The starting design was an antibody Fv, a heavy-chain and a light-chain variable domain, posed against a Clostridium transcriptional regulator of the XRE family with a Cupin sensor domain. Regulators of this family typically bind DNA through a helix-turn-helix domain. Every structure and every binding effect described here was computed, not measured in a laboratory.

Target sequence: MLGDNLRKIRTEKNIGIRELARISGVSHIIIMNIESGKSRNPTITSIMKLAKSLDITIDKLVYGEE

Starting design: VH: QVQLVQSGAEVKKPGSSVKVSCKASGGSISDSFVSWVRQAPGQGLEWMGWIISEYGLINYAQKFQGRVIITADESSNTAYMELNSLKSEDTAVYYCAKRARPSSSSSSSRQRRGSDIWGQGTMVTVSS VL: DIVLTQTPLSLPVSLGDQASISCRSSQSVLSSNGHGYLHWYLQKPGQSPKLLIYKASNRASGVPDRFSGSGSGTDFTLKISRVEAEDLGVYFCSQRHLPATTTFGAGTKLELK

Structure prediction before any mutation:
Amino acid sequence: MLGDNLRKIRTEKNIGIRELARISGVSHIIIMNIESGKSRNPTITSIMKLAKSLDITIDKLVYGEE
Amino acid sequence: QVQLVQSGAEVKKPGSSVKVSCKASGGSISDSFVSWVRQAPGQGLEWMGWIISEYGLINYAQKFQGRVIITADESSNTAYMELNSLKSEDTAVYYCAKRARPSSSSSSSRQRRGSDIWGQGTMVTVSS
Amino acid sequence: DIVLTQTPLSLPVSLGDQASISCRSSQSVLSSNGHGYLHWYLQKPGQSPKLLIYKASNRASGVPDRFSGSGSGTDFTLKISRVEAEDLGVYFCSQRHLPATTTFGAGTKLELK
């Protein structure tokens, strides 16, 4: 699941939600909603910003280590 | 095993539109990217876009932005690609492709996901 | 966008030969594990492309061990240790990097002399 993958990758890199929000430009509320699964339709822009900030592919972010 | 079966060949006039279907069997259309790639006769592969229908995420190649519409219908397990304002240079075989995924979604790092599944291709001929 | 340049475009061989195909990217395509996000496909005549190698060096399911991929960053190589008749066709390199756009090399036709 996208939310579990985001939380796992973020915490593995020792990055807090506020720090990821600052780096990515995606609001911390959006990040929290993605991680909790409350956001069913995140925007492609948010997903691209998060993947770029974590230096990973969208494949890895959405599906894990494919 | 997952299979992708595409709609049949089409002959179109310039200025018209085409909508190619891509039905999944043995797996879900929504559990991975569905990509659309085309190949003009004697040419290489050209990516058009992808959809992740589970999250409503769509990304188009810039060349096709504004002319292509990629959708999916989970109830029929089918993805679609519609290309509008057809020109003769749109004559190509159109492929859908997705990542082959195991039936289990619980293992993130232990399974090798080393296969893509491609549809058989749909020839679209645009002739004046 | 990332441009992938394949060489050679045509590679005539005899069965049993070793074959080597190069793919160079205009930008680094490194993964978080130090592998490239570069993939190799084979398209046989009249067929859809089939994945051979993913993330530069990993063989896809059912791919014989005579196929090997190597490289990282910008330079990638596909090798076939002993070409068999079923290996003939067009080989494409492909990448998906941030943001998740996909590009393909122009292809290398592996054909009999």
């Amino acid at each position: 699941m996208l939310g579990d993958n985001l939380r796992k990758i973020r915490t593995e890199k020792n990055i807090g939600i506020r720090e990821l929000a600052r780096i990515s430009g995606v609001s911390h509320i959006i990040i929290m909603n993605i991680e909790s699964g409350k956001s069913r339709n995140p925007t492609i822009t948010s997903i691209m910003k998060l993947a770029k900030s974590l230096d990973i592919t969208i494949d890895k972010l959405v599906y894990g280590e494919e | 095993q997952v299979q992708l079966v595409q709609s049949g060949a089409e002959v179109k006039k310039p200025g018209s539109s085409v909508k190619v279907s891509c039905k999944a069997s043995g797996g879900s259309i929504s559990d991975s990217f569905v990509s659309w790639v085309r190949q003009a006769p004697g040419q290489g592969l050209e990516w058009m876009g992808w959809i992740i229908s589970e999250y409503g995420l769509i990304n188009y190649a810039q060349k096709f932005q504004g002319r292509v519409i990629i959708t999916a219908d989970e109830s029929s397990n089918t993805a679609y690609m519609e290309l509008n304002s057809l020109k003769s240079e749109d004559t190509a075989v159109y492929y859908c492709a997705k990542r082959a995924r195991p039936s289990s979604s619980s293992s993130s790092s232990r399974q090798r996901r080393g296969s893509d599944i491609w549809g058989q291709g749909t020839m679209v001929t645009v002739s004046s | 966008d990332i441009v992938l340049t394949q060489t050679p475009l045509s590679l005539p061989v005899s069965l049993g030969d070793q074959a080597s195909i190069s793919c160079r990217s205009s930008q680094s395509v490194l993964s978080s594990n130090g592998h490239g996000y570069l993939h190799w496909y084979l398209q046989k005549p009249g067929q859809s492309p089939k994945l051979l190698i993913y993330k530069a060096s990993n063989r896809a399911s059912g791919v014989p061990d005579r196929f090997s991929g190597s490289g990282s960053g910008t330079d990638f190589t596909l090798k076939i240790s002993r070409v068999e008749a079923e290996d003939l066709g067009v080989y494409f390199c492909s990448q998906r990097h941030l943001p998740a756009t996909t590009t393909f090399g122009a292809g290398t036709k592996l054909e009999l002399k």

Residues are numbered sequentially along each chain, not by an antibody numbering scheme. In the starting model, the heavy chain covered one side of the site. Its W50, I52, Y55 and L57 lay against the target's L2, P42, T43, I44, I47, V62 and Y63, and Y55 also hydrogen-bonded to the backbone of L2. F33 rested on I58, D59 and Y63, while R99 formed a salt bridge with D59. The light chain covered the neighboring loop: L98 packed against A51, D55, I56 and T57, Y37 lay on T57, and R96 formed a second salt bridge with D59. The surface was therefore mixed, with greasy patches beside the acidic residues D55, D59, E65 and E66. This design was the first reference.

The first mutant carried three substitutions, heavy-chain S32V, heavy-chain S108Y and light-chain L98S. Predicted binding was down against the reference, which stayed as it was. In the reference, S32 made a backbone hydrogen bond to the target's Y63, S108 had no steady contact, and L98 packed on four target residues. The mutant's model was too uncertain to read new contacts from. Serine is smaller and more polar than leucine, so lost greasy packing at 98 may have contributed, but the three changes cannot be separated.

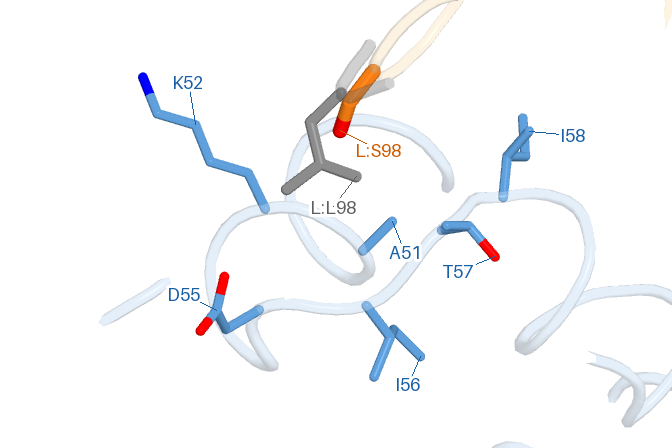
Close-up of light-chain L98S, with the old side chain gray, the new one orange, and target residues including A51, D55, I56 and T57 blue. Only one of the repeated predictions is pictured each time, with dashes for its possible hydrogen bonds; the text goes by what most predictions agree on, which may be fewer bonds.

The next mutant carried heavy-chain S109A. As a variant of the reference, it was predicted to be an equally effective binder, and it was not carried forward. Neither serine nor alanine at 109 held a steady contact with the target. Elsewhere, R99 gained a salt bridge with E65, while S32 lost its packing on Y63 and L98 its packing on T57. The side chain at 109 probably mattered little because it did not engage the target.

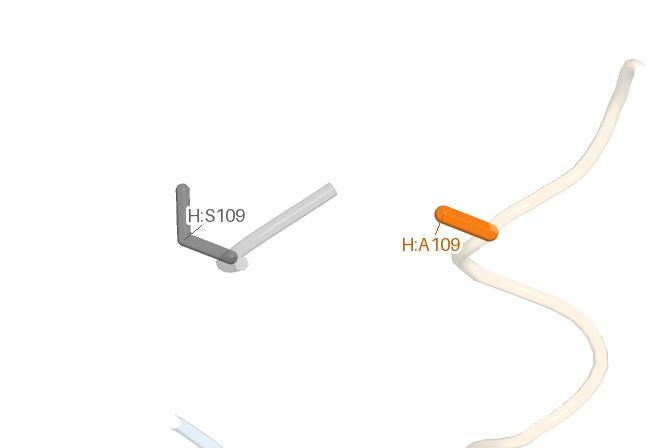
Close-up of heavy-chain S109A, with the old binder laid onto the new pose and no target residue close enough to be drawn.

Heavy-chain R101K came next. For the binder in complex with the target, it was a predicted affinity-neutral change, and the reference was kept. R101 had packed on the target's Y63; K101 found no steady partner. S32 also lost its packing on Y63, and Y55 its packing on P42. Lysine preserves the positive charge but not the arginine's contact, so that contact was probably worth little in the prediction.

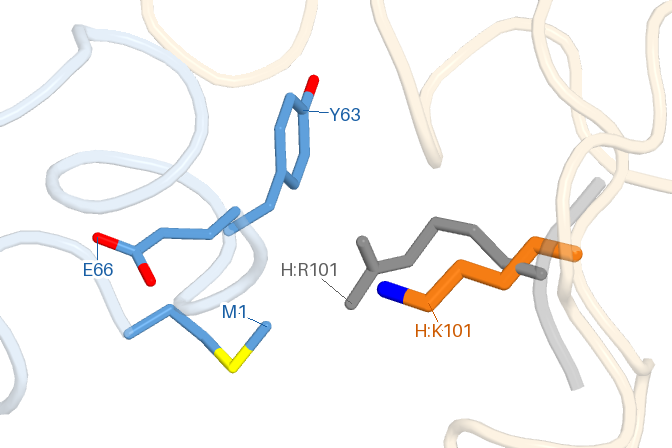
Close-up of heavy-chain R101K near target residues M1, Y63 and E66.

Another mutant combined heavy-chain Y55S, heavy-chain R101W and light-chain Y37R. Predicted binding was much weaker, and none of the three was kept. In the reference, Y55 hydrogen-bonded to the backbone of L2 and packed on L2, P42 and V62; R101 sat on Y63, and Y37 on T57. The new model gave no reliable placement for any replacement. Serine is far too small to cover what tyrosine covered at 55, which is one likely part of the loss, though the trial does not isolate it.

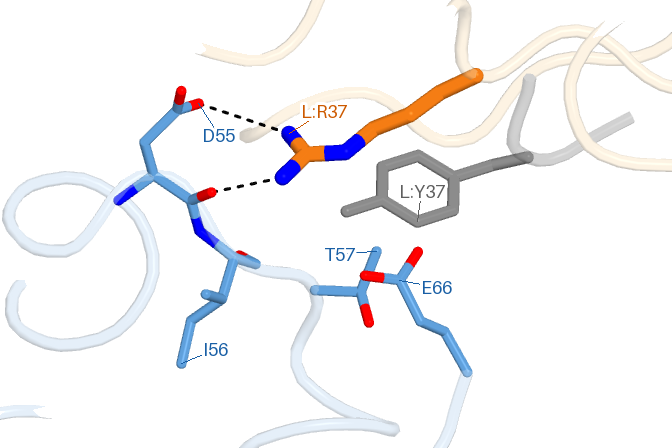
Close-up of light-chain Y37R near target residues D55, I56, T57 and E66.

The following mutant joined heavy-chain R112S, light-chain G36I and light-chain L98T. With these substitutions, the complex showed greatly improved predicted binding, and all three were carried into a new reference. R112 had made no steady contact, whereas S112 hydrogen-bonded to and packed on D59, and its backbone bonded to that of E66. R99 added a salt bridge with E65, and R110 also reached E65 and E66. There were costs: T98 lost all of L98's packing, and S32, Y55 and R101 each lost a contact. I36 touched nothing steadily. The new polar contacts with the acidic residues may outweigh those losses, but the credit belongs to the set.

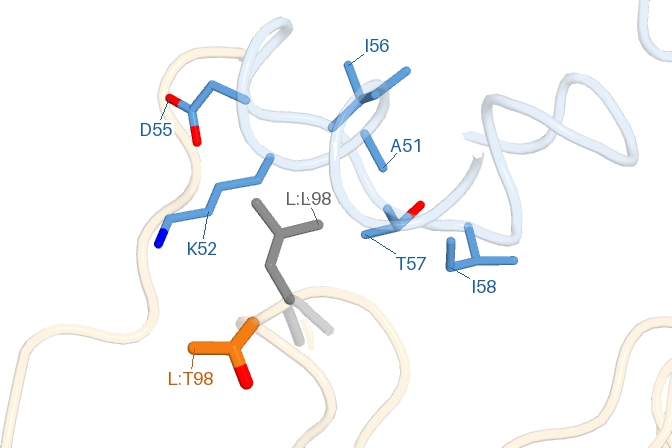
Close-up of light-chain L98T near target residues including A51, D55, I56 and T57.

Against this new reference, a mutant carried heavy-chain F33D, heavy-chain Y55N and heavy-chain R99D. Predicted binding was far down, and the reference stood. F33 had packed on I58, D59 and Y63; Y55 had held L2 and V62; R99 had formed salt bridges with D59 and E65. No replacement could be placed with confidence. Two new negative charges facing an acidic surface would be expected to repel it, although the share of each substitution is unknown.

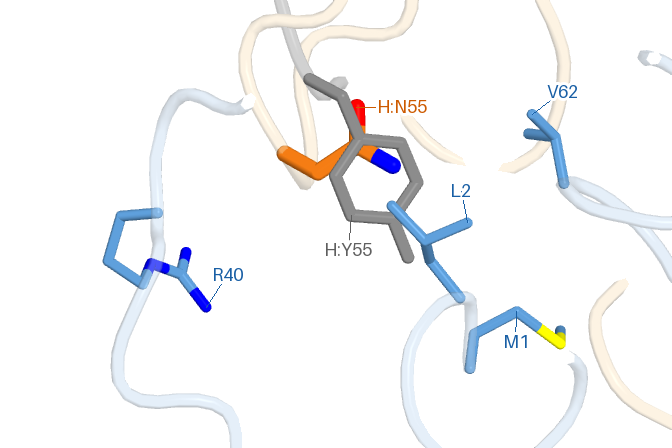
Close-up of heavy-chain Y55N near target residues M1, L2, R40 and V62.

Light-chain S31F was tried alone. As a variant of the reference, it was predicted to be a stronger binder, and it became part of the new reference. S31 had only brushed the target's D55, while F31 packed on D55, I56 and T57. Heavy-chain F33 also gained a backbone hydrogen bond to Y63. The larger, nonpolar ring probably helped by covering surface that serine left open.

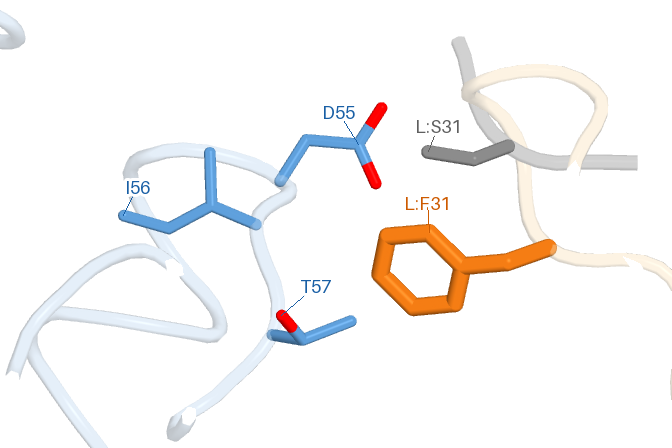
Close-up of light-chain S31F near target residues D55, I56 and T57.

The same position was then changed again, with light-chain F31W. For the binder in complex with the target, this was a predicted affinity-reducing change, so F31 remained. W31 packed on the same three residues, D55, I56 and T57. R99, R101 and light-chain A100 gained contacts, while L57 lost P42 and light-chain H35 lost E66. The contacts do not clearly explain the drop; tryptophan's extra bulk may simply have suited this spot less well.

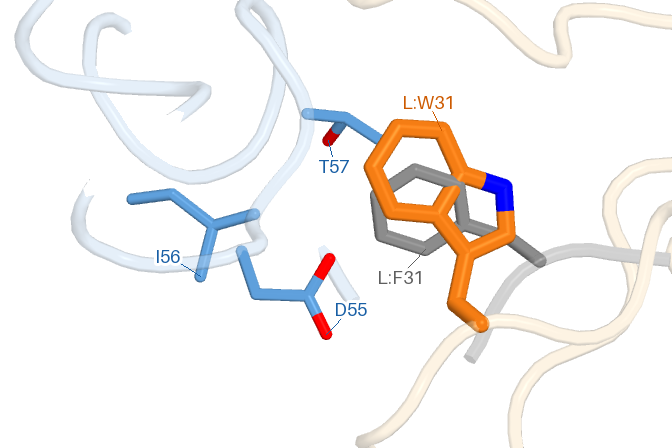
Close-up of light-chain F31W near target residues D55, I56 and T57.

Light-chain P99G followed. Predicted binding after the substitution was stronger, and G99 joined the reference. P99 had packed on the target's M48, and G99 made only light contact with I58 and D59. In exchange, the neighboring T98 formed a backbone-to-backbone hydrogen bond with I58. Glycine has no side chain, and that smaller size may have let the loop come close enough for this bond.

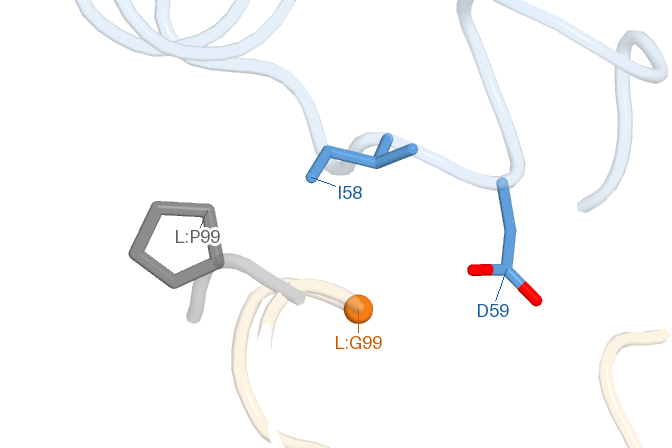
Close-up of light-chain P99G near target residues I58 and D59, with the old binder laid onto the new pose.

A triple mutant then carried heavy-chain N59D, heavy-chain R110S and heavy-chain S112K. The complex showed badly impaired predicted binding, and the reference was unchanged. D59 of the heavy chain still packed on the target's I44, as N59 had. R110, however, had hydrogen-bonded to the backbone of Y63 and packed on E65, and S110 did neither. K112 lost the hydrogen bond that S112 made to the target's D59. Light-chain contacts with E66 and I58 disappeared too. Losing a positive charge beside E65 probably hurt, but the mutant does not separate the three effects.

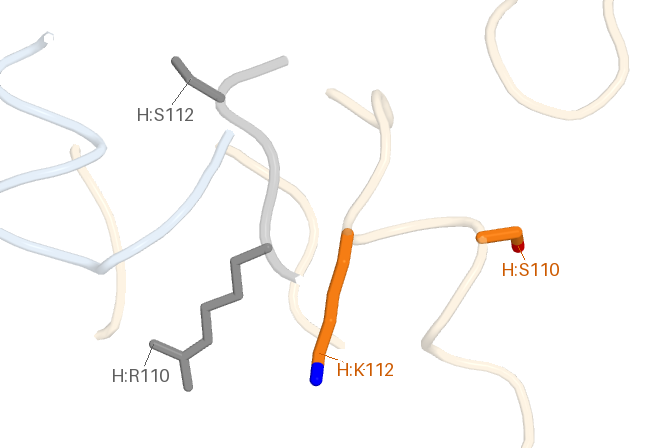
Close-up of heavy-chain R110S and S112K, with the old binder laid onto the new pose and no target residue close enough to be drawn.

Heavy-chain Y55P was tested by itself. Predicted binding was down against the reference, and Y55 was retained. P55 still packed on L2, but it exchanged V62 for P42 and lost the hydrogen bond to the backbone of L2. Proline's side chain cannot hydrogen-bond, so the loss of that polar anchor is a reasonable explanation.

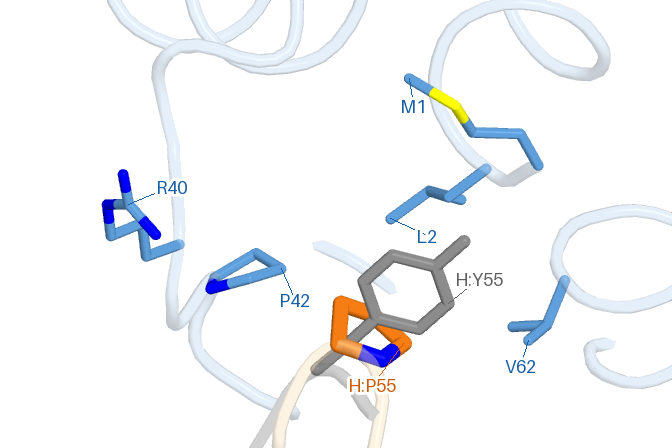
Close-up of heavy-chain Y55P near target residues M1, L2, R40, P42 and V62.

Light-chain Y37L was also a single substitution. As a variant of the reference, it was predicted to be a much weaker binder, and it was dropped. Y37 had packed on T57 and E66; L37 kept only T57. The hydrogen bonds from S112 to D59 and from light-chain N33 to E66 were lost as well, despite a new salt bridge between R99 and D59. Leucine lacks tyrosine's aromatic ring and polar hydroxyl, which probably left it less suited to this mixed surface.

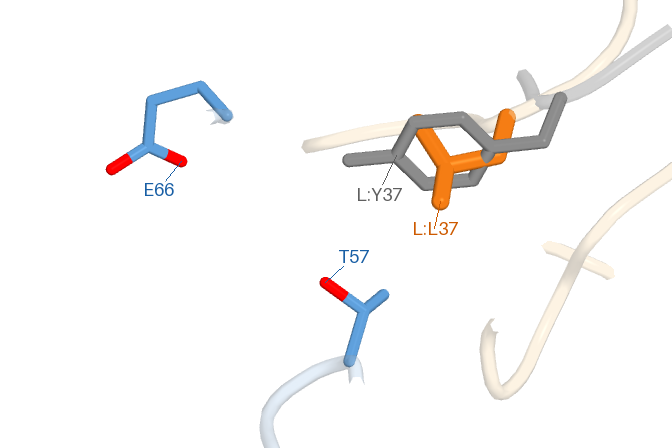
Close-up of light-chain Y37L near target residues T57 and E66.

Heavy-chain S112R put the starting residue back at 112. For the binder in complex with the target, it was a predicted affinity-reducing change, and S112 stayed. Serine's hydrogen bond to D59 vanished, and R112 made no steady contact of its own. A positive charge might have been expected to suit the acidic D59, but arginine is much larger, and its size may have kept it from fitting as serine did.

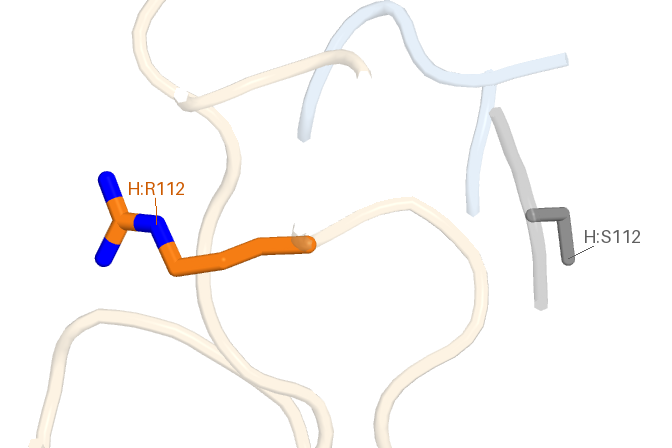
Close-up of heavy-chain S112R, with the old binder laid onto the new pose and no target residue close enough to be drawn.

The next mutant united heavy-chain Y55G, heavy-chain S112T and light-chain S32G. Predicted binding was far weaker, and the reference did not move. G55 only grazed R40, N41 and P42, abandoning L2 and V62. T112 swapped the hydrogen bond to D59 for a backbone-to-backbone one with E66, and G32 lost the bond that light-chain S32 had made to D55. Two of the three positions became glycine, so missing side chains are a likely cause, without showing which mattered most.

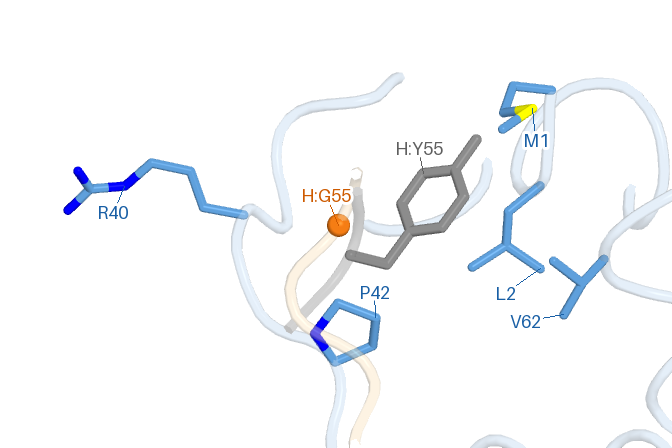
Close-up of heavy-chain Y55G near target residues M1, L2, R40, P42 and V62.

Heavy-chain Y55H, light-chain Y37R and light-chain G99A were then combined. The complex showed severely impaired predicted binding, and all three were rejected. The new residues did make contacts: H55 packed on L2 and hydrogen-bonded to the backbone of R40, while R37 packed on T57 and D59 and bonded to the backbone of E66. A99 merely brushed M48. But Y55's hold on V62, N33's bond to E66 and T98's backbone bond with I58 were gone. Those losses may have outweighed the replacements, though no single substitution can be blamed.

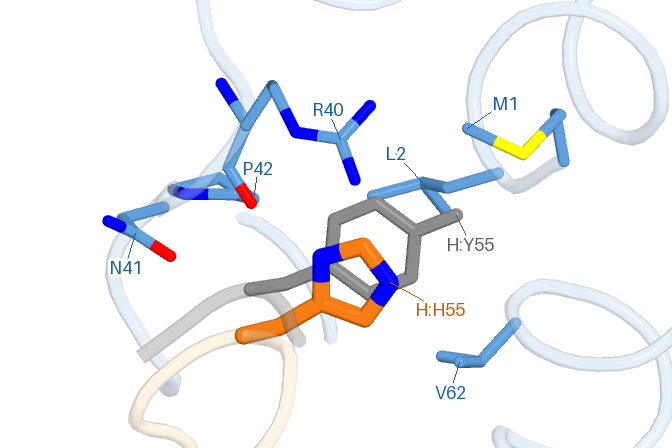
Close-up of heavy-chain Y55H near target residues M1, L2, R40, N41, P42 and V62.

Light-chain H35F was a single change. Predicted binding was flat against the reference, and H35 was kept. Both histidine and phenylalanine packed on the target's E66, and no other contact shifted. Both are aromatic and of broadly similar size, which probably explains why one could stand in for the other.

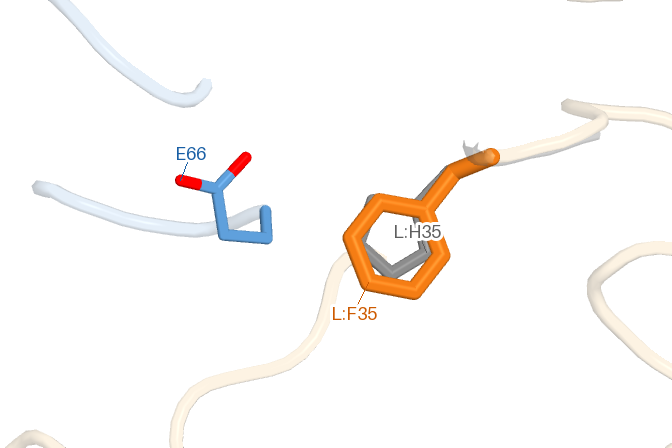
Close-up of light-chain H35F near target residue E66.

A further mutant carried heavy-chain L57A, heavy-chain Q111L and light-chain F31S. As a variant of the reference, it was predicted to be a far weaker binder, and nothing was carried forward. A57 only skimmed P42, I44 and I47, where L57 had packed on P42 and I47. L111 gained packing on E65, but S31 lost all of F31's contacts. Y55 also lost its hydrogen bond to L2 and its packing on V62. Shrinking two greasy side chains probably uncovered nonpolar surface, but their effects remain entangled.

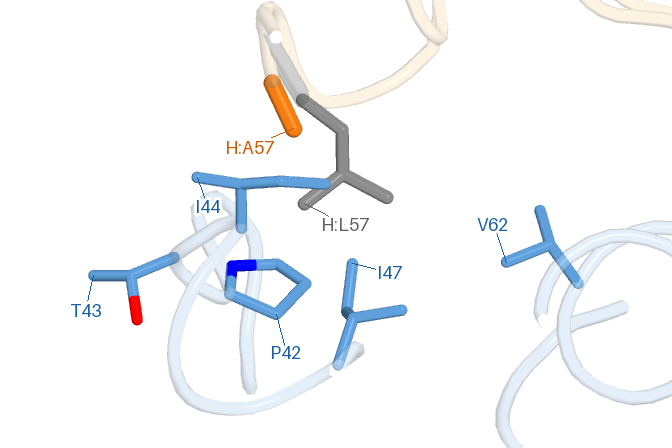
Close-up of heavy-chain L57A near target residues P42, T43, I44, I47 and V62.

Heavy-chain R99D was tried alone. For the binder in complex with the target, it was a predicted affinity-reducing change, and R99 was kept. R99 had formed a salt bridge with E65. D99 instead hydrogen-bonded to and packed on Y63, but its negative charge sat close to the target's D59. I52 lost its packing on Y63, and light-chain K55 its hydrogen bond to the backbone of E66. Replacing attraction with like-charge repulsion is the likeliest reason.

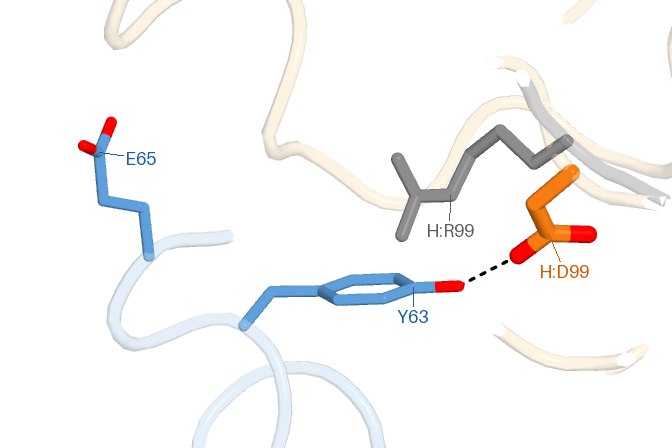
Close-up of heavy-chain R99D near target residues Y63 and E65.

The overall best design was therefore the reference formed when P99G was accepted. It differed from the start by heavy-chain R112S and light-chain S31F, G36I, L98T and P99G, and its predicted binding was far stronger.

Final design: VH: QVQLVQSGAEVKKPGSSVKVSCKASGGSISDSFVSWVRQAPGQGLEWMGWIISEYGLINYAQKFQGRVIITADESSNTAYMELNSLKSEDTAVYYCAKRARPSSSSSSSRQSRGSDIWGQGTMVTVSS VL: DIVLTQTPLSLPVSLGDQASISCRSSQSVLFSNGHIYLHWYLQKPGQSPKLLIYKASNRASGVPDRFSGSGSGTDFTLKISRVEAEDLGVYFCSQRHTGATTTFGAGTKLELK

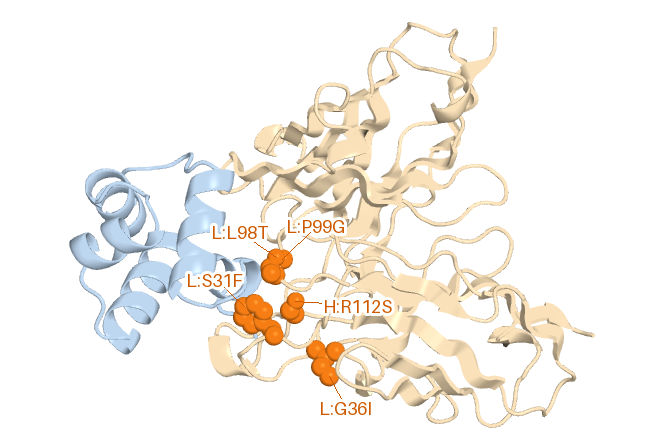
The whole final complex, with the target pale blue, the binder pale orange, and the side chains that differ from the start shown as orange spheres.

Taken together, the predictions favored a binder that covered the target's greasy patches while answering its acidic residues with positive or polar groups. On the heavy chain, position 55 favored tyrosine, which both packed on L2 and V62 and hydrogen-bonded to L2. Proline alone was worse, and serine, asparagine, glycine and histidine all appeared in much weaker combinations. Position 99 favored a positive arginine near D59 and E65 over a negative aspartate. Position 112 favored small, polar serine over arginine; lysine and threonine were seen only in losing combinations.

On the light chain, position 31 favored phenylalanine over both serine and tryptophan, so more bulk was not always better. Position 37 favored tyrosine over leucine, while arginine failed only in company. Position 99 favored glycine over proline, and alanine was not tested alone.

Other lessons are less certain. Keeping leucine at heavy-chain 57 and arginine at 110 looked sensible from their contacts, but both were changed only alongside other residues. The benefits of G36I and L98T were never separated from that of R112S. Heavy-chain W50 and I52 and light-chain R96 also made contacts, yet were never varied. Heavy-chain S109A and R101K and light-chain H35F appeared tolerated. What the predictions most advised against was negative charge facing the acidic surface, loss of the tyrosines at heavy-chain 55 and light-chain 37, and judging a substitution by its number of contacts alone.